The binder, a nanobody, covered a surface made of loops and adjoining helix and strand residues on the SUI1 domain of translation machinery-associated protein 22 from Scheffersomyces stipitis. This surface offered a stretch of small residues with accessible backbone, a basic loop and an acidic patch.

Target sequence: VLIKRIERNRRKHIISISGLEVFNIDMKKLAKTFASKFATGASVTKTADKKEEILVQGDVSDEAKEYIEKLL

Starting nanobody sequence: QVQLQESGGGLVQPGGSLRLSCAASGFGYEYLYMSWVRQAPGEGREWVSSIYVDDDYAYYDDSVKGRFTIARDNVKNTLYLLMDSLKSDDTAVYYCTTRVRDYRTGRRFNVWGQGTQVTVSS

The two are predicted to dock like this:
């Protein structure tokens, strides 16, 4: 599982979460959970290599990592 | 302690408009982003829209794009949601929420208001 914090500009961060396919996790359900939990935008998208990732707006990487660790 | 107080909810007909307000108060915290989240009867909470406090960049769930506008007034520290072209499935309790950073500790967390009811019915 790879969690990246991407700075789009100086003050905007997007969290990319990938590598979840091997754990049989419903990616759309998890994105919806993050959107409600962090009160921000979260969606499932495809990366350049055609794998799926969750994008979450906001600097919430620590809480997202903690939640995922409890799922695994 | 950050406190959020929503207002402006009510009963409107389909196609109608409402403006929600959320007054934010509390010292010792940096506001990072502010959001609206809604919850319809029997459903989970659904994110609606957010705005970054530092540059007022706004973003929306696809279901409300083009109909809802999020805005803030930095002087009054007030968040707004302008809702146009309302539909019956917009009926929900609308919560104001914000992510803040405690200046003392650096801790980041979300604070929630108590909600205001919006009902779209003919």
């Amino acid at each position: 599982v790879l969690i990246k914090r991407i700075e789009r500009n100086r003050r905007k961060h997007i969290i990319s979460i990938s590598g979840l396919e091997v754990f049989n996790i419903d990616m759309k359900k998890l994105a919806k959970t993050f959107a409600s939990k962090f009160a921000t935008g979260a969606s499932v998208t495809k990366t350049a290599d055609k794998k799926e990732e969750i994008l979450v707006q906001g600097d919430v990487s620590d809480e997202a990592k903690e939640y995922i660790e409890k799922l695994l | 302690q950050v406190q959020l107080q929503e207002s402006g909810g009510g009963l409107v007909q389909p196609g109608g408009s409402l403006r929600l307000s959320c007054a934010a108060s509390g010292f010792g915290y940096e506001y990072l982003y502010m959001s609206w989240v809604r919850q319809a009867p029997g459903e989970g909470r659904e994110w609606v829209s957010s705005i970054y406090v530092d540059d007022d960049y706004a973003y929306y769930d696809d279901s409300v794009k083009g109909r809802f506008t999020i805005a803030r007034d930095n002087v009054k520290n007030t968040l707004y949601l302008l809702m146009d072209s309302l539909k019956s499935d917009d009926t929900a309790v609308y919560y104001c929420t914000t992510r803040v950073r405690d200046y003392r500790t650096g801790r980041r967390f979300n604070v929630w208001g108590q909600g205001t009811q919006v009902t779209v019915s003919s």

All structures and binding effects described here were computed, and none was measured. Residues are numbered sequentially along each chain, not by an antibody scheme. Each candidate was made from the baseline, the best design up to that point.

## Candidate 1: Y52N

Binder Tyr52, in CDR2, lay against target Lys12 and hydrogen-bonded to Gln57 and the Gly58 backbone. Mutating it to asparagine did not change predicted binding. Asn52 only grazed Lys12, suggesting that the tyrosine's contacts were dispensable. The starting design remained the baseline.

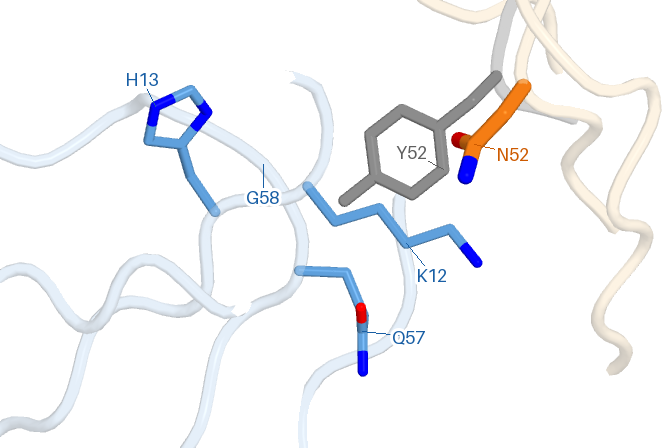
Y52N beside target Lys12, Gln57 and Gly58, with the old side chain in gray, the new one in orange and target residues in blue. Dashes in these pictures mark polar contacts in a single prediction; the text goes by what most predictions agree on, which may be fewer bonds.

## Candidate 2: Y52D

Y52D replaced the same tyrosine with an acid. It left predicted binding about as it was and was not kept. Asp52 formed a salt bridge with target Lys12, a gain perhaps offset by the lost hydrogen bonds and by binder Arg101 approaching the like-charged target Arg11.

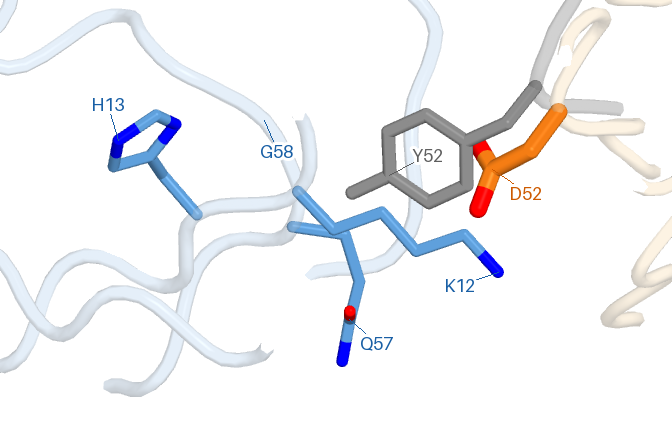
Y52D with target Lys12, His13, Gln57 and Gly58.

## Candidate 3: Y33W and D54S

Binder Tyr33, in CDR1, hydrogen-bonded to the target's Phe38 backbone and touched Thr40, while Asp54, in CDR2, paired with target Arg11. Judged against the baseline, the double mutant's predicted hold was neither firmer nor looser, and it was set aside. Trp33 bonded to the target's Ala39 backbone and covered Thr40, Gly58 and Val60; Ser54 touched Arg11 without a salt bridge. Either both mutations were tolerated or their effects cancelled.

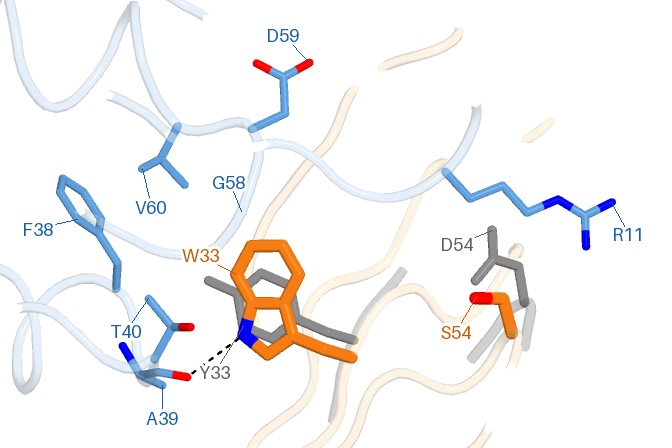
Y33W and D54S with target Arg11, Phe38, Ala39, Thr40, Gly58 and Val60.

## Candidate 4: M34Q and Y52D

This candidate combined Y52D with M34Q, at a CDR1 position lacking steady target contact. The pair was predicted to hurt binding and was dropped. Asp52 again paired with target Lys12, and Gln34 made no lasting contact. Since Y52D alone had been neutral, M34Q was implicated, alone or in combination. This position usually faces the nanobody core, where a polar amide may fit poorly.

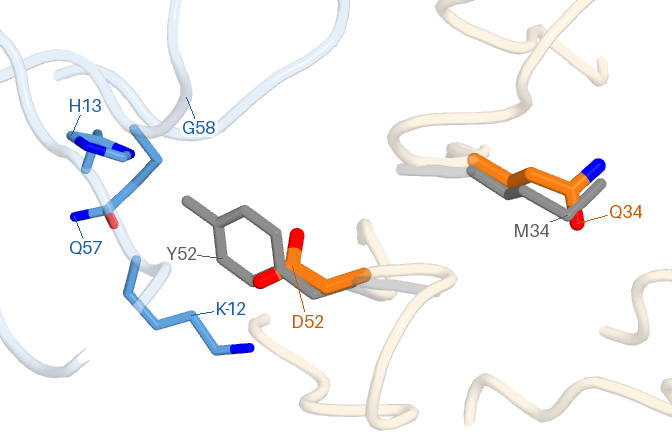
The M34Q and Y52D candidate near target Lys12, Gln57 and Gly58.

## Candidate 5: R99F and R108K

In CDR3, Arg99 touched target Val60 and formed a salt bridge with Glu63, while binder Arg108 paired with target Asp59. R99F and R108K together left predicted binding essentially as it was, so neither was retained. Phe99 rested on Val60 and Glu63, and Lys108 bridged Asp59 and Glu63, possibly making up for the charge removed at position 99.

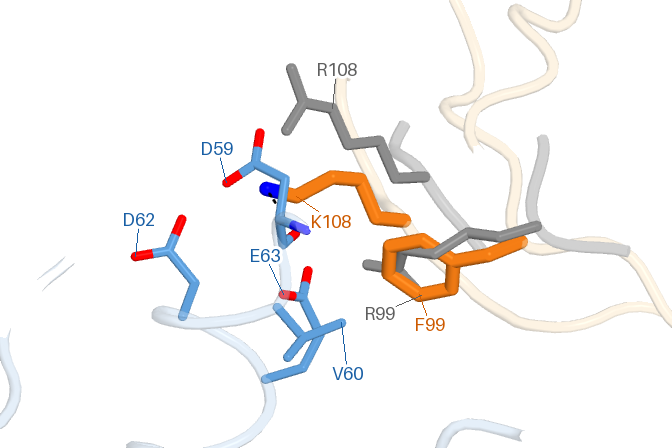
R99F and R108K with target Asp59, Val60 and Glu63.

## Candidate 6: R99Y and R108K

The same two arginines at the acidic patch became tyrosine and lysine. The predicted hold was looser than that of the baseline, which stood. Tyr99 hydrogen-bonded to target Glu63 and the Asp59 backbone, and Lys108 paired only with Asp59. Binder Asn110 lost its bond to the target's Phe38 backbone, and binder Trp112 left target Ala39. In this setting the added hydroxyl may have shifted CDR3 unfavorably.

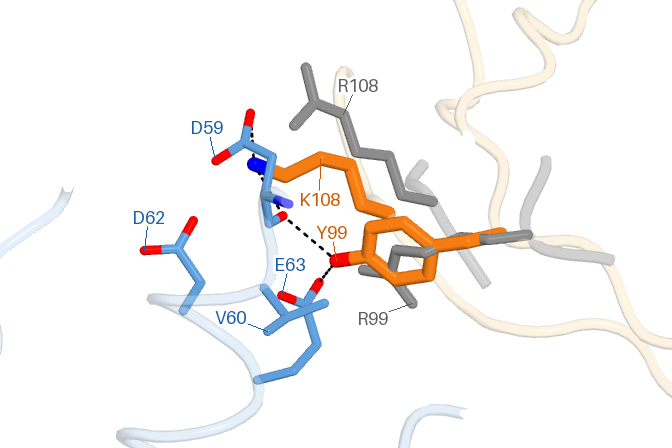
R99Y and R108K with target Asp59, Val60 and Glu63.

## Candidate 7: D54E

D54E lengthened the CDR2 acid that formed a salt bridge with target Arg11. It was predicted to help binding and entered the baseline. Glu54 still touched Arg11, although the salt bridge was absent from this model. Binder Tyr52 gained a bond to the target's His13 backbone, and binder Asp55 settled against target Lys12. The extra methylene may have let CDR2 sit better along the basic loop.

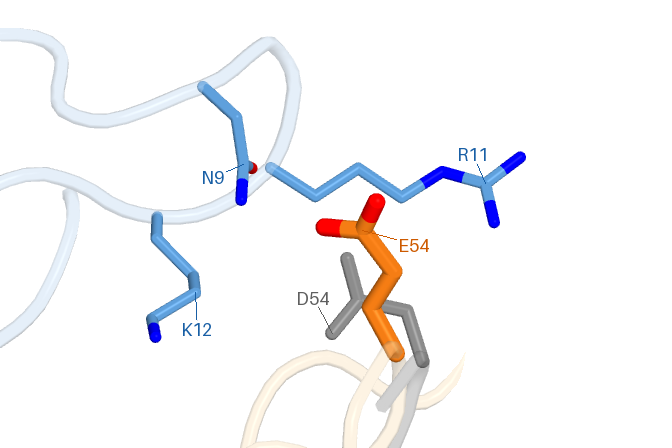
D54E with target Asn9, Arg11 and Lys12.

## Candidate 8: L32Y and R108K

Binder Leu32, in CDR1, had no stable target contact; Arg108 paired with target Asp59 but also lay near the positive Arg5. L32Y and R108K together strengthened predicted binding, and both were carried forward. Tyr32 reached target Arg11 and Asp59, while Lys108 reproduced the arginine's contacts. Binder Glu30 gained a salt bridge to target Arg10, and the binder's Tyr31 backbone bonded to Arg11. Closer engagement of CDR1 was a plausible cause, but neither mutation was tested alone.

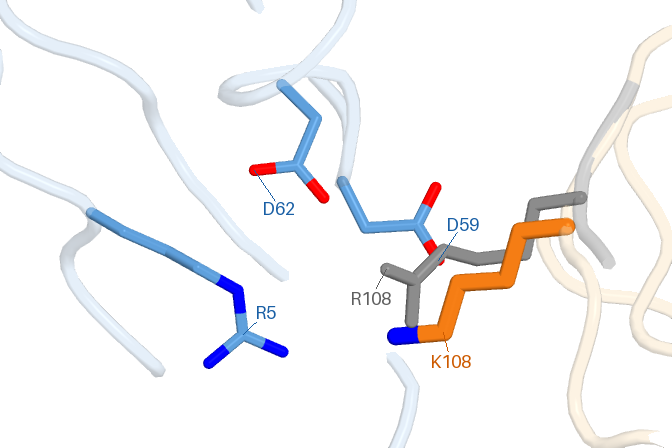
R108K with target Arg5, Asp59 and Asp62.

## Candidate 9: Y33I

Y33I removed the tyrosine that bonded to the target's Phe38 backbone and lay over Thr40 and Gly58. Against the new baseline, the modelled hold was looser, and the mutation was discarded. Ile33 only brushed the target, and binder Glu30 and Tyr31 lost their bonds to the basic loop. A shorter, branched side chain probably could not fill the ring's space, and it offered no hydrogen-bond donor.

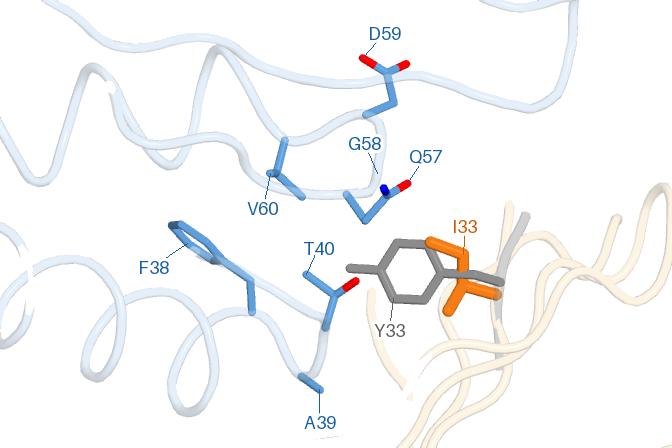
Y33I with target Phe38, Thr40, Gln57 and Gly58.

## Candidate 10: Y52N

Binder Tyr52 now touched target Lys12 and bonded to Gln57 and the His13 and Gly58 backbones. On this baseline, Y52N made no clear difference to predicted binding and was not adopted. Asn52 kept contact with Lys12 and bonded to the target's Arg11 backbone, apparently an adequate substitute.

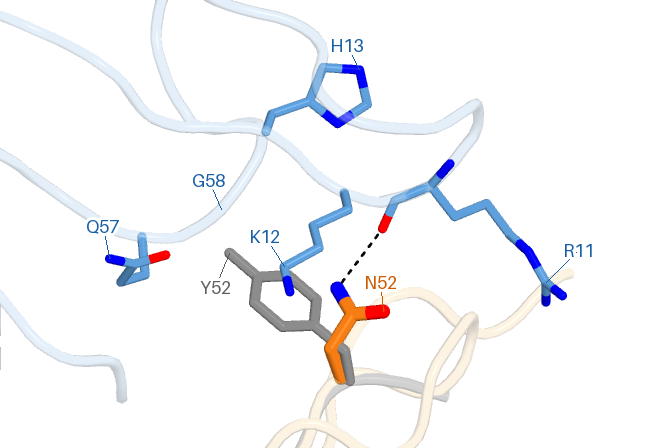
Y52N with target Arg11, Lys12, His13, Gln57 and Gly58.

## Candidate 11: Y32D

Binder Tyr32 rested against target Arg11 and Asp59. Y32D left computed binding about the same, and tyrosine stayed. Asp32 bonded to the Asp59 backbone, and binder Asp55 to target Asn9, while binder Glu30 and Tyr31 lost their bonds to the basic loop. The ring seemed replaceable, perhaps because the new polar contacts compensated.

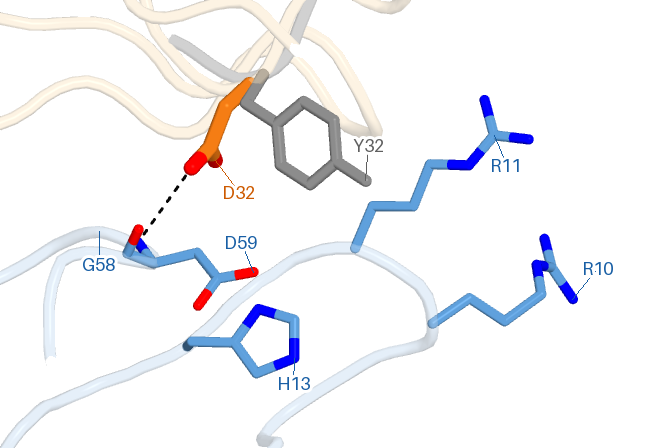
Y32D with target Arg10, Arg11 and Asp59.

## Candidate 12: E54W

In the current baseline, binder Glu54 touched target Asn9 and formed a salt bridge with Arg11. With E54W, the predicted hold was looser, so glutamate remained. Trp54 lay against Arg11, but binder Glu30 and Tyr31 lost their contacts with the loop's arginines. A bulky neutral ring probably suited this positive surface less than a flexible acid did.

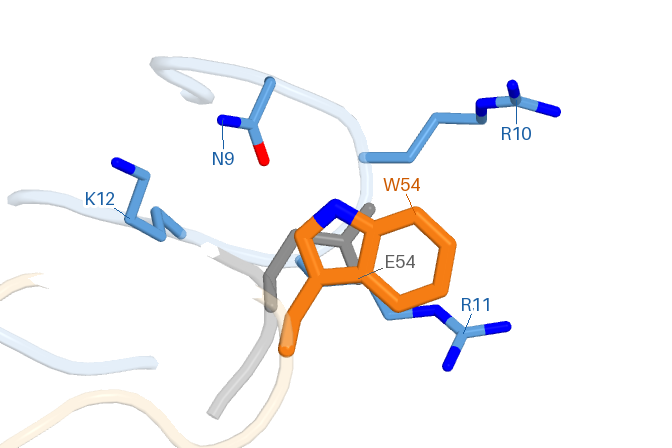
E54W with target Asn9, Arg10, Arg11 and Lys12.

## Candidate 13: T97V

Binder Thr97, at the base of CDR3, touched target Ala39. T97V was predicted to help binding slightly and joined the baseline. Val97 kept that contact, although binder Trp112 lost its own with Ala39. Exchanging a hydroxyl for a methyl at nearly constant size may have better matched the nonpolar alanine.

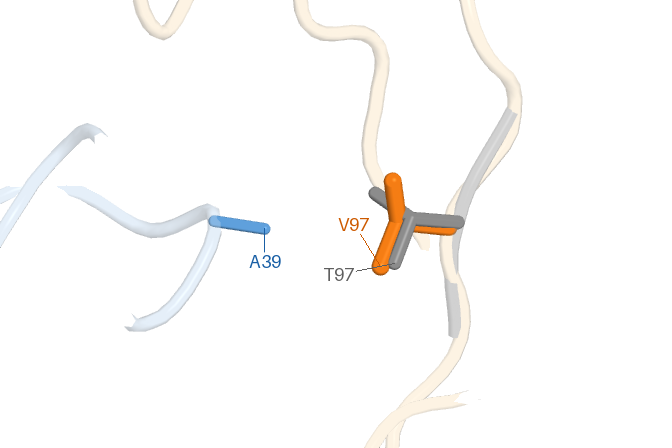
T97V with target Ala39.

## Candidate 14: R99Y

Binder Arg99 bonded to the target's Asp59 backbone, touched Val60 and paired with Glu63. R99Y left predicted binding much as it was and was not kept. Tyr99 engaged the same residues, with a hydrogen bond to Glu63 replacing the salt bridge. Positive charge thus appeared optional here, and the penalty in candidate 6 probably depended on the surrounding sequence.

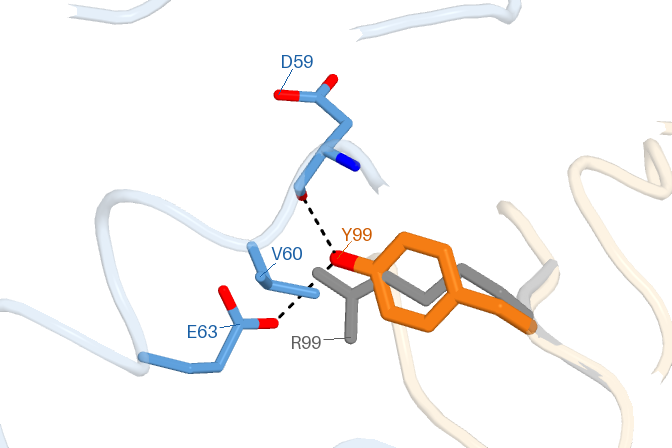
R99Y with target Asp59, Val60 and Glu63.

## Candidate 15: Y33V

Y33V put valine in place of the tyrosine contacting target Phe38, Thr40 and Gly58. The predicted hold was far looser than the baseline's, and the mutation was rejected. Val33 made no steady contact, and binder Glu30 and Tyr31 disengaged from the basic loop. Together with the isoleucine and tryptophan variants, this suggested that position 33 needed the reach of a large aromatic residue.

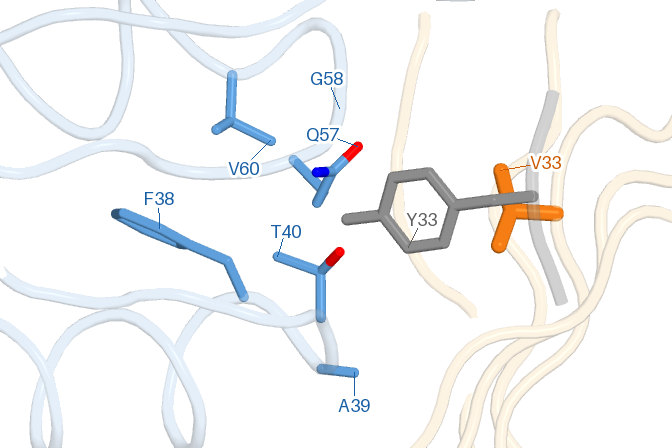
Y33V with target Phe38, Ala39, Thr40 and Gly58.

## Candidate 16: E30Y

Binder Glu30, in CDR1, paired with target Arg10 and touched Arg11. E30Y was predicted to hurt binding and was dropped. Tyr30 hydrogen-bonded to Arg11 but could not form the salt bridge, and binder Tyr31, Tyr32 and Tyr33 each lost a contact. The acid may have helped hold CDR1 in position.

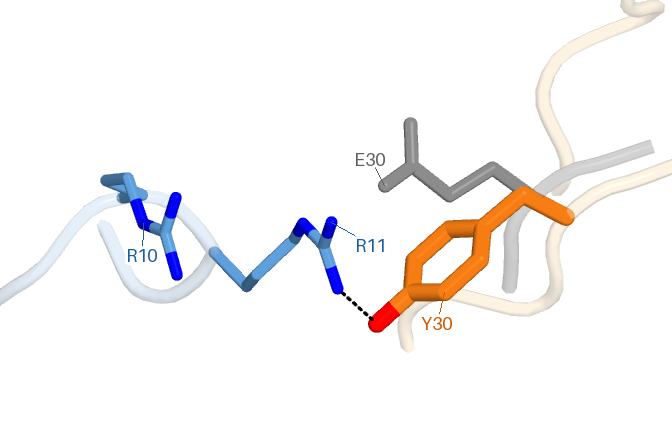
E30Y with target Arg10 and Arg11.

## Candidate 17: Y31K

Binder Tyr31 bonded to target Arg11 only through its own backbone. Y31K weakened predicted binding and was not retained. Lys31 had no persistent contact, and binder Glu30 lost its salt bridge, although binder Tyr32 gained bonds to the target backbone. Lysine may have altered the shape of CDR1 or reduced its attraction to the basic loop.

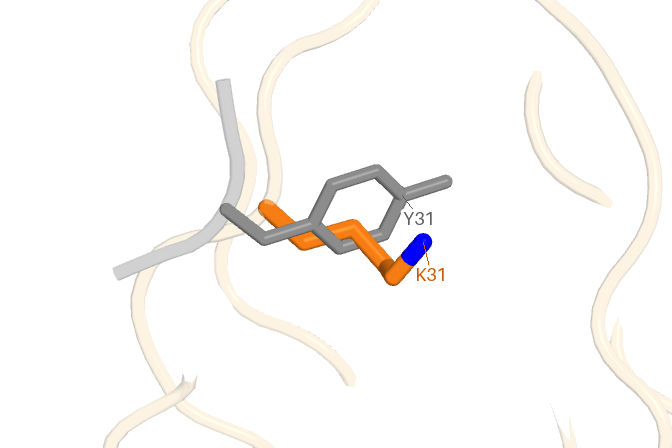
Y31K, with no target residue near enough to be drawn.

## Candidate 18: V97F and K108H

Binder Val97 touched target Ala39, and binder Lys108 paired with target Asp59. With V97F and K108H, the computed hold was looser, and the baseline stood. Phe97 still met Ala39, whereas His108 scarcely reached Asp59. Crowding by phenylalanine or loss of the salt bridge with a mostly neutral histidine could have been responsible; the two were not separated.

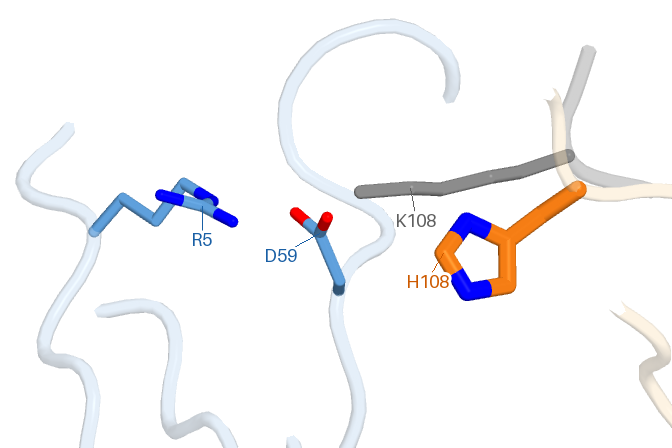
K108H with target Arg5 and Asp59.

## Candidate 19: V53W

Binder Val53, in CDR2, made only glancing contact with target Arg11. V53W was predicted to hurt binding severely and was discarded. Trp53 had no steady contact, while binder Tyr31 lost its bond to Arg11 and binder Glu54 left target Asn9. These losses hardly explained so large an effect; the indole may have distorted the neighboring binder loops.

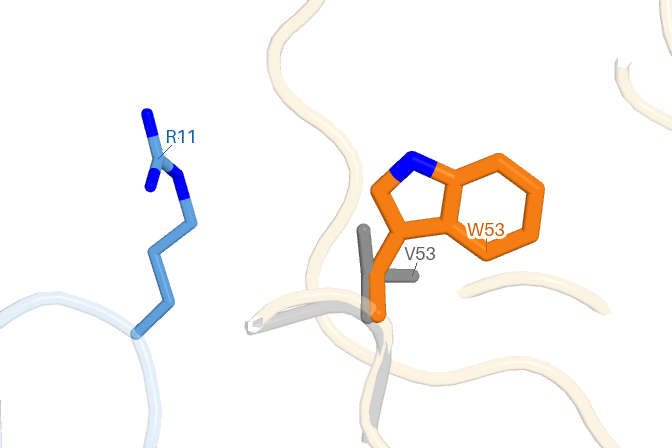
V53W with target Arg11.

## The final design and what the predictions favored

The best design was candidate 13, which carried L32Y, D54E, T97V and R108K. It was predicted to bind far better than the starting nanobody, and its interface was modelled with confidence.

Final sequence: QVQLQESGGGLVQPGGSLRLSCAASGFGYEYYYMSWVRQAPGEGREWVSSIYVEDDYAYYDDSVKGRFTIARDNVKNTLYLLMDSLKSDDTAVYYCVTRVRDYRTGRKFNVWGQGTQVTVSS

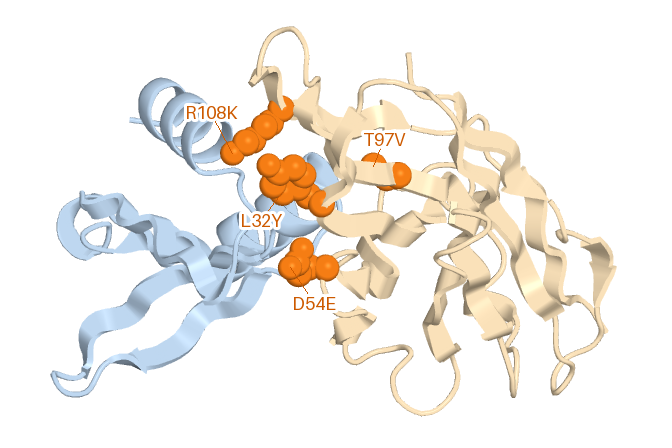
The final complex, with the target in pale blue, the binder in pale orange and the side chains that differ from the start as orange spheres.

At the target's Phe38 to Gly41 stretch, the predictions favored a large aromatic hydrogen-bond donor at binder position 33 and, slightly, a small nonpolar valine at 97. Binder Ser35, Val37, Trp47, Ser50, Tyr59 and Asn110 completed this part of the interface but were never varied.

At the basic loop, target Arg10 to Lys12, they favored glutamates at binder positions 30 and 54, accompanied by the untested Asp55. At the acidic patch, lysine or arginine at binder position 108 supplied a salt bridge to target Asp59. Binder positions 32, 52 and 99 were more permissive: 32 accepted tyrosine or aspartate, 52 accepted smaller polar residues, and 99 accepted an aromatic ring in some backgrounds.

The predictions argued against short branched residues at binder position 33, aromatics in place of the acids at 30 and 54, and the combination of V97F and K108H. They also disfavored lysine at 31, tryptophan at 53 and probably glutamine at 34, positions whose side chains had little contact with the target but may have supported the loops that did.